The target is a DUF4926 domain-containing protein from Cyanophyceae: MISLLDMITLTADLSDQAVRQGQVGTVVELLSDGVFLVEFSDYKNRTYTLLPLQAHQLKVLHYDTGMAA

The starting antibody Fv, numbered sequentially along each chain (H: heavy, L: light; target residues have no prefix), is: VH: QVQLQESGPGLVAPSQSLSITCTVSGFSLTFQEMNWVRQPPGKGLEWLGMIVNDGYTAYNSALKSRLSISKDNSKSQVFLKMNSLHTDDTARYYCARRGRRGMGYWGQGTTLTVSS VL: DIVLTQSPASLSASVGETVTITCRASGNILNMLAWYQQKQGKSPQLLVYYASNLADGVPSRFSGSGSGTQYSLKINSLQPEDFGSYYCQHSDKSPRTFGGGTKLEIK

A model of the two together, with the target as the first chain:
């Protein structure tokens, strides 16, 4: 189950979106039809990318385990 | 500097269509969420809709049948189109960029008057 | 759709007073509530996000609280620059909605 503020990673690269598998994102909005708005931050450049993604594209991360839920 | 500026026709007759443009600078529009909000004179804020990424959109439920939001990333422009205007659509129209949990950057707004 | 009911619709207060504005949601919005300030003739500005977090640059005399369906914005020791209108907004899910607003006027 994916909830607001969950930390997530991609299940595969999204090369056209400049985001790679293994990058960490945060769920920032629940959109219609099971779509999640996810924020990926570029910490060095102080920028962020918002992507509307479906549940199958996401793996929830647990902070203490380093594993997606 | 992040800047947003709305431009529109100012005055439109009832039953006609509205087209308002939000021109942005200081950031790439491609991966940002852009929102439209309006405010009738002396009244509160009303969310109209949003667009993000490759054209994912969501709209105010009551206005959905009359609204269309689109963008042109290469021109750094977001467009609001509204059909079948009523005098009740008279308002100041804002575009806003969503930050982390809310709309942190707003344009100054442009006024639309719908009158015969 | 979630309906947000703000209370009061207007109030008058003096500099130095403490005021509280409330926002009631028609369903649980999981603390996904923001507060905006709009000074007369200006665009809205974000004050609070996720119910209780202050946006950058917002003075600590502002505080948000609440959970579930009941939320509040408190302004301690009102300053002249705090007069204007205040709106709550939820972002739990689409569509987003604003509350009806609260006009805060100098007495």

Every structure and effect below comes from a computed model of the interface, not from measurement.

Problem: H:Phe31 (CDR-H1) packs against Gln17, Thr49 and Leu51, H:Val52 (CDR-H2) rests on Leu37 and Pro52, and L:Arg96 (CDR-L3) forms a salt bridge with Glu29. What follows from H:F31L + H:V52G + L:R96F?

Solution: Predicted binding is weaker, and the starting design remains the template. No reliable pose emerges. Removing hydrophobic surface and a charge pair together may be too costly.

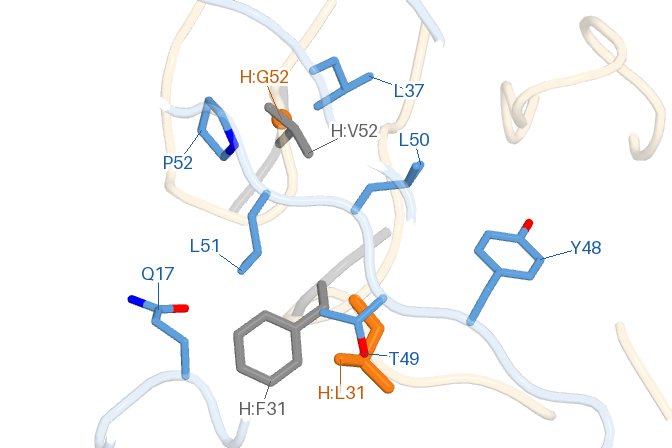
H:F31L + H:V52G overlaid on the template's pose near Gln17, Leu37, Leu51 and Pro52, with old side chains gray, new ones orange and target residues blue. These views use one predicted model apiece and draw its polar contacts as dashes; the text goes by what most predictions agree on, which may be fewer bonds.

Problem: H:Gly99 (CDR-H3) grazes Tyr48, L:Asp92 (CDR-L3) grazes Leu4 and Leu30, and L:Arg96 pairs with Glu29. How does H:G99F + L:D92Y + L:R96K fare?

Solution: Predicted binding is improved, making this the template. H:Phe99 packs against Tyr48, L:Tyr92 covers both leucines and forms a backbone hydrogen bond with Leu30, and L:Lys96 keeps the salt bridge. The rings probably suit these nonpolar neighbours, though no mutation is tested alone.

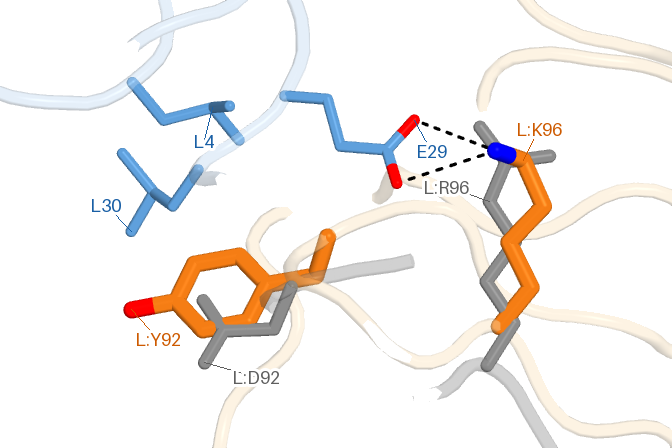
L:D92Y + L:R96K beside Leu4, Glu29 and Leu30.

Problem: H:Val52 contacts Leu37, Leu50 and Pro52, while H:Arg100 and H:Arg101 (CDR-H3) lie loosely near Glu39. What does H:V52T + H:R100T + H:R101K do?

Solution: Predicted binding is much weaker, with no dependable pose, so the template stays. A hydroxyl in a hydrophobic patch and less positive charge near Glu39 are both possible causes.

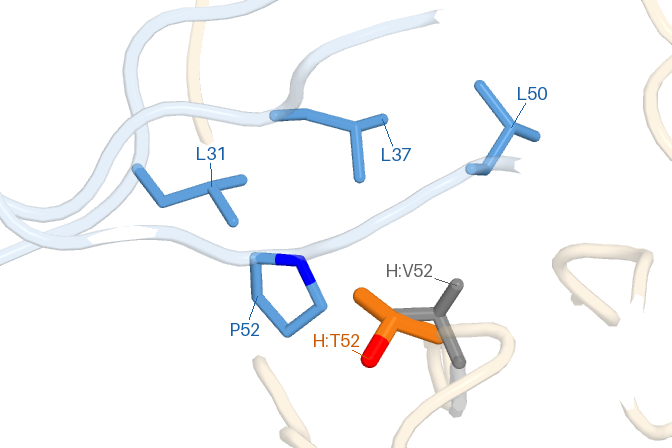
H:V52T overlaid on the template's pose near Leu37, Leu50 and Pro52.

Problem: H:Phe31 packs against Gln17, Thr49 and Leu51, and L:Leu30 (CDR-L1) against Leu4. What is the effect of H:F31G + L:L30D?

Solution: Predicted binding is essentially unchanged, and neither mutation is kept. Both positions lose packing, but H:Gly31 retains the backbone hydrogen bond with Leu50. H:Asn53 (CDR-H2) gains contacts with Leu50 and Leu51, perhaps compensating.

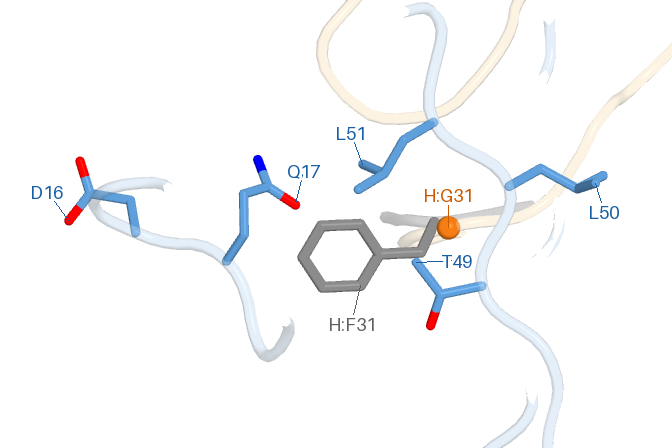
H:F31G beside Gln17, Thr49, Leu50 and Leu51.

Problem: H:Phe31 still lies against Gln17, Thr49 and Leu51, and L:Tyr92 against Leu4 and Leu30. What happens with H:F31K + L:Y92S?

Solution: This step becomes the template, as predicted binding is stronger. H:Lys31 hydrogen-bonds to Gln17's side chain and backbone, while L:Ser92 loses the packing but keeps the backbone bond to Leu30. H:Arg101 also gains a salt bridge with Glu39. The added polar contacts may outweigh the lost rings.

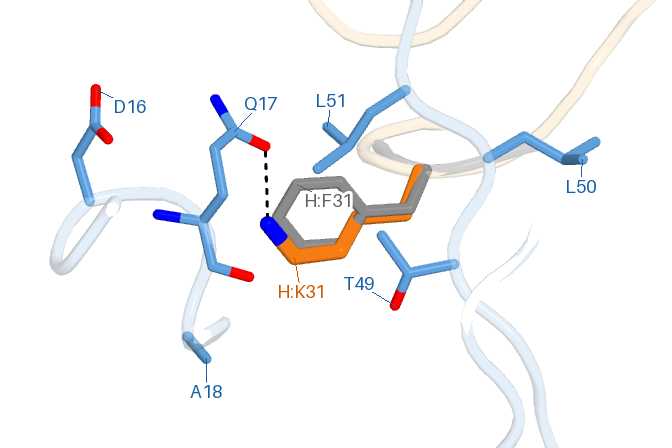
H:F31K beside Gln17, Thr49 and Leu50.

Problem: H:Tyr56 (CDR-H2) packs against Leu31, Val35 and Pro52 and hydrogen-bonds to Ser32; L:Ser92 bonds to Leu30's backbone. How does H:Y56L + L:S92V compare?

Solution: Predicted binding is sharply reduced, and the template stands. The model finds no convincing pose. Leucine may cover the patch less well than a ring, or branched valine may disturb the backbone pairing.

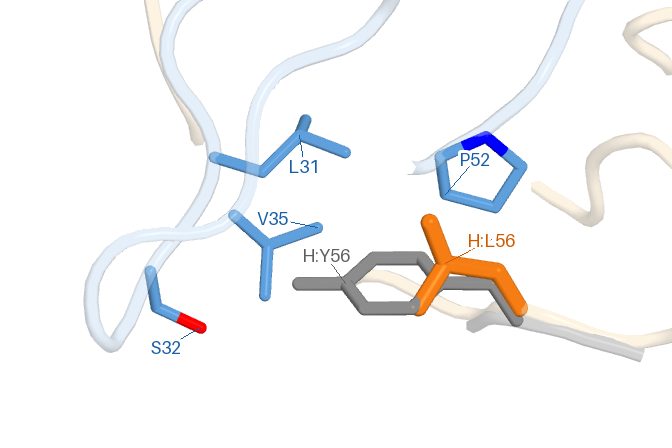
H:Y56L overlaid on the template's pose near Leu31, Ser32, Val35 and Pro52.

Problem: In CDR-L1, L:Leu30 contacts Leu4, and L:Met32 contacts Leu4 and Val28. What comes of L:L30F + L:M32S?

Solution: Both are dropped, since predicted binding is weaker. L:Phe30 still packs against Leu4, but L:Ser32 hardly reaches either partner, and H:Val52 loses packing too. Serine is probably too small and polar here.

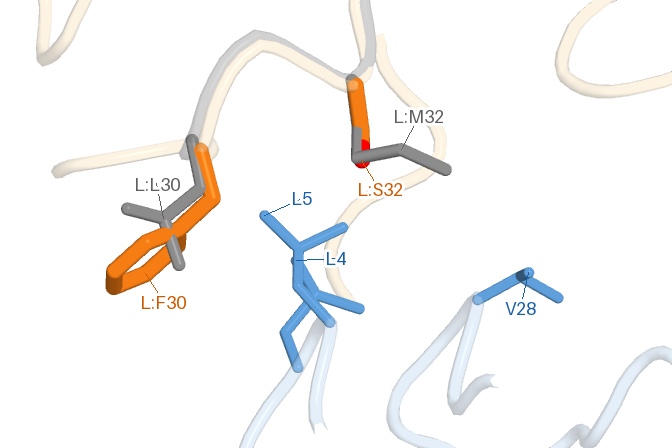
L:L30F + L:M32S beside Leu4, Leu5 and Val28.

Problem: H:Glu33 (CDR-H1) sits near the like-charged Glu29, H:Asp54 (CDR-H2) hydrogen-bonds to Gln17, and H:Tyr56 covers Leu31, Val35 and Pro52. What does H:E33Y + H:D54F + H:Y56D bring?

Solution: Predicted binding is far weaker, with no trustworthy pose; the template is retained. Placing aspartate on a hydrophobic patch may overwhelm any relief of charge repulsion.

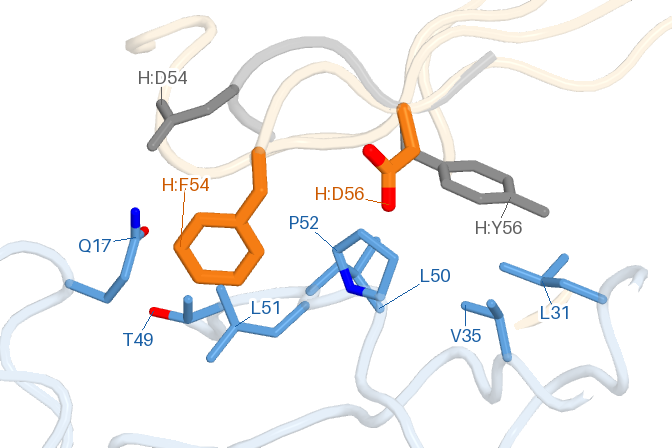
H:D54F + H:Y56D overlaid on the template's pose near Gln17, Leu31, Val35 and Pro52.

Problem: H:Arg100 skims Glu39 and Tyr48, and L:Ser92 bonds to Leu30's backbone. What results from H:R100W + L:S92K?

Solution: Predicted binding is reduced, so neither carries forward. H:Trp100 packs against Glu39, Tyr43, Arg46 and Tyr48, and L:Lys92 reaches Leu4. However, H:Lys31 loses its backbone bond with Leu50, suggesting that the new packing comes at a cost elsewhere.

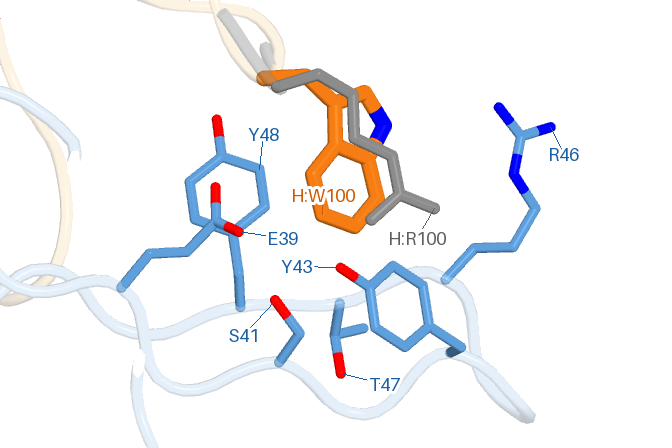
H:R100W beside Glu39, Tyr43, Arg46 and Tyr48.

Problem: H:Arg98 (CDR-H3) packs against Val28 and forms a salt bridge with Glu29; L:Lys93 (CDR-L3) rests on Leu30. How does H:R98Y + L:K93L perform?

Solution: The template stays, because predicted binding is greatly reduced. L:Leu93 still contacts Leu30, but H:Tyr98 packs against Leu50 instead of Val28. The lost salt bridge is the likeliest cause.

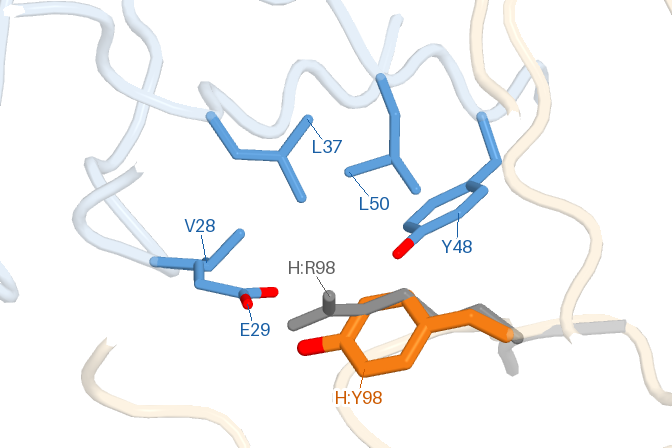
H:R98Y beside Val28, Glu29 and Leu50.

Problem: H:Tyr56 covers its hydrophobic patch and bonds to Ser32, while H:Phe99 now only brushes Tyr48. What follows from H:Y56F + H:F99L?

Solution: Predicted binding is about the same, and the template is unaltered. H:Phe56 keeps the packing without the hydrogen bond, and H:Leu99 also brushes Tyr48. The ring at position 56 seems to matter more than its hydroxyl.

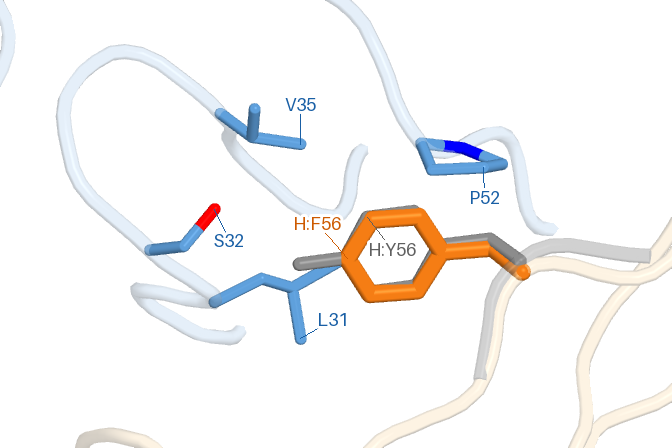
H:Y56F beside Leu31, Ser32, Val35 and Pro52.

Problem: H:Lys31 bonds to Gln17 and contacts Thr49; H:Asn53 bonds to Leu50's backbone and contacts Leu51. What does H:K31Y + H:N53Y do?

Solution: Predicted binding is stronger, and both mutations enter the template. H:Tyr31 packs against Gln17, Ala18, Thr49 and Leu51 and hydrogen-bonds to Ala18's backbone. H:Tyr53 contacts Gln17, Leu51 and Pro52. Together the rings appear to cover enough surface to offset the hydrogen bonds given up.

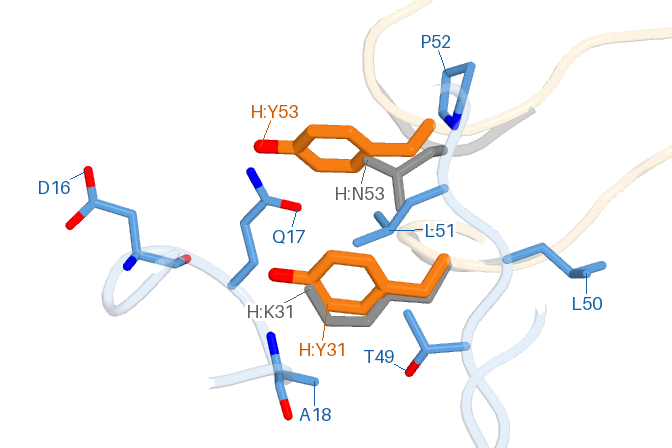
H:K31Y + H:N53Y beside Gln17, Ala18, Thr49, Leu51 and Pro52.

Problem: H:Tyr31 spans Gln17, Ala18, Thr49 and Leu51, and H:Phe99 packs against Tyr48. What is the effect of H:Y31A + H:F99Y?

Solution: Predicted binding is weaker, so the template holds. H:Tyr99 still meets Tyr48, but H:Ala31 keeps only Thr49 and the Leu50 backbone bond. Lost tyrosine contacts may be responsible, although glycine was tolerated here in an earlier template.

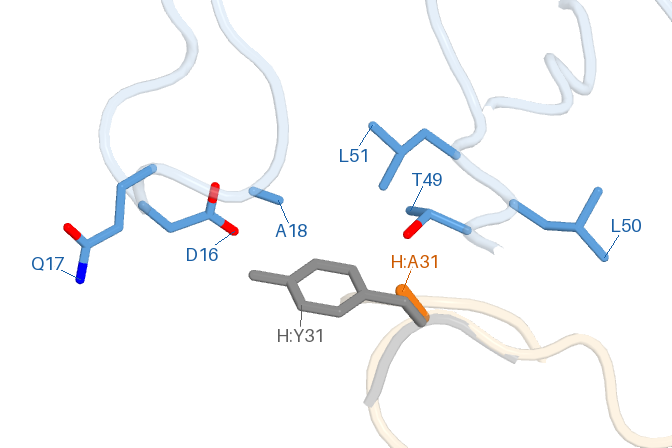
H:Y31A beside Gln17, Ala18, Thr49 and Leu50.

Problem: H:Arg100 bonds through its backbone to Tyr48, H:Arg101 pairs with Glu39, and L:Ser92 bonds to Leu30. How does H:R100S + H:R101K + L:S92R fare?

Solution: Predicted binding is much reduced, no reliable pose forms, and nothing is kept. Replacing both arginines has again accompanied a large drop, hinting that they matter near Glu39, though other mutations came along each time.

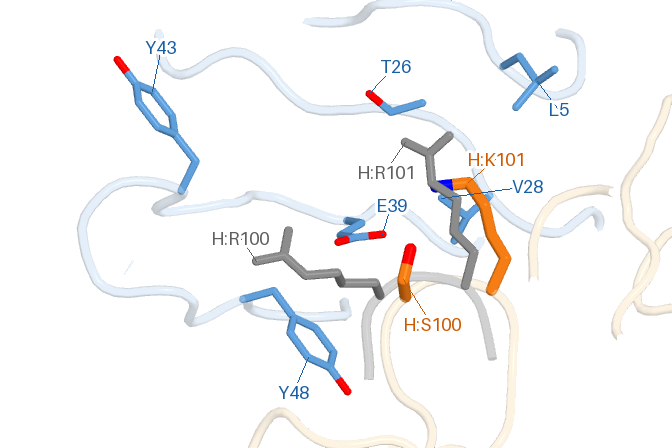
H:R100S + H:R101K overlaid on the template's pose near Glu39, Tyr43 and Tyr48.

Problem: H:Tyr56 contacts Leu31, Ser32, Val35 and Pro52, H:Phe99 contacts Tyr48, and L:Ser92 bonds to Leu30. What happens with H:Y56F + H:F99I + L:S92W?

Solution: Predicted binding is far weaker, leaving the template in place. H:Phe56 keeps its packing, H:Ile99 makes no stable contact, and L:Trp92 adds Leu4. H:Y56F was tolerated before, so suspicion falls on the other two, but the contacts do not explain so large a drop.

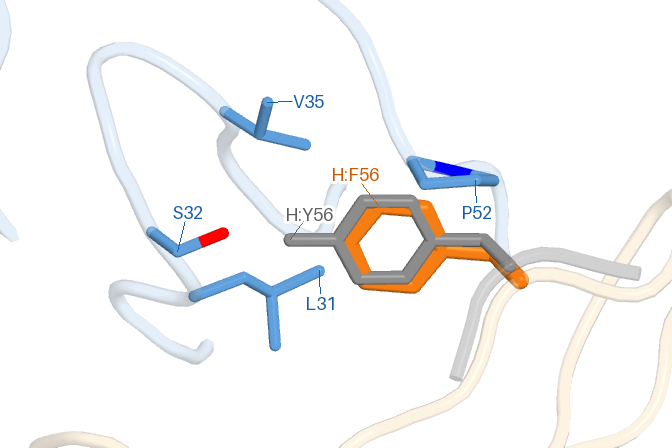
H:Y56F beside Leu31, Ser32, Val35 and Pro52.

The best design comes from step 12 and carries H:F31Y + H:N53Y + H:G99F + L:D92S + L:R96K. Its predicted binding is much stronger than the starting design's, with moderate confidence in the modelled interface: VH: QVQLQESGPGLVAPSQSLSITCTVSGFSLTYQEMNWVRQPPGKGLEWLGMIVYDGYTAYNSALKSRLSISKDNSKSQVFLKMNSLHTDDTARYYCARRFRRGMGYWGQGTTLTVSS VL: DIVLTQSPASLSASVGETVTITCRASGNILNMLAWYQQKQGKSPQLLVYYASNLADGVPSRFSGSGSGTQYSLKINSLQPEDFGSYYCQHSSKSPKTFGGGTKLEIK

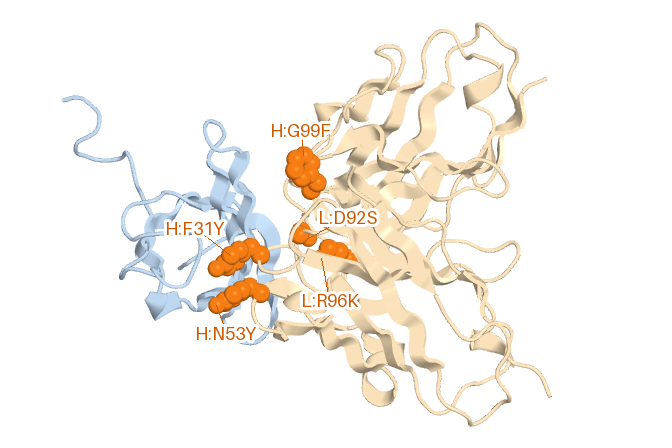
The final complex, with the target pale blue, the binder pale orange and side chains that differ from the start as orange spheres.

For this target, the predictions favor positive charge facing its acidic residues: H:Arg98 and L:Lys96 at Glu29, and H:Arg101 at Glu39, with H:Arg100 retained. They also favor aromatic cover: H:Tyr31 and H:Tyr53 around Gln17 and Leu51, tyrosine or phenylalanine at H:56 over Leu31, Val35 and Pro52, and H:Phe99 against Tyr48. Nonpolar side chains suit H:52 and L:32, and serine suffices at L:92, whose backbone pairs with Leu30 as that of H:31 does with Leu50.

Since mutations came in groups, these preferences are inferences. The predictions argue against removing the salt bridges, putting small or polar residues in place of H:Val52 or L:Met32, giving up the ring at H:56, and adding bulk merely to gain contacts.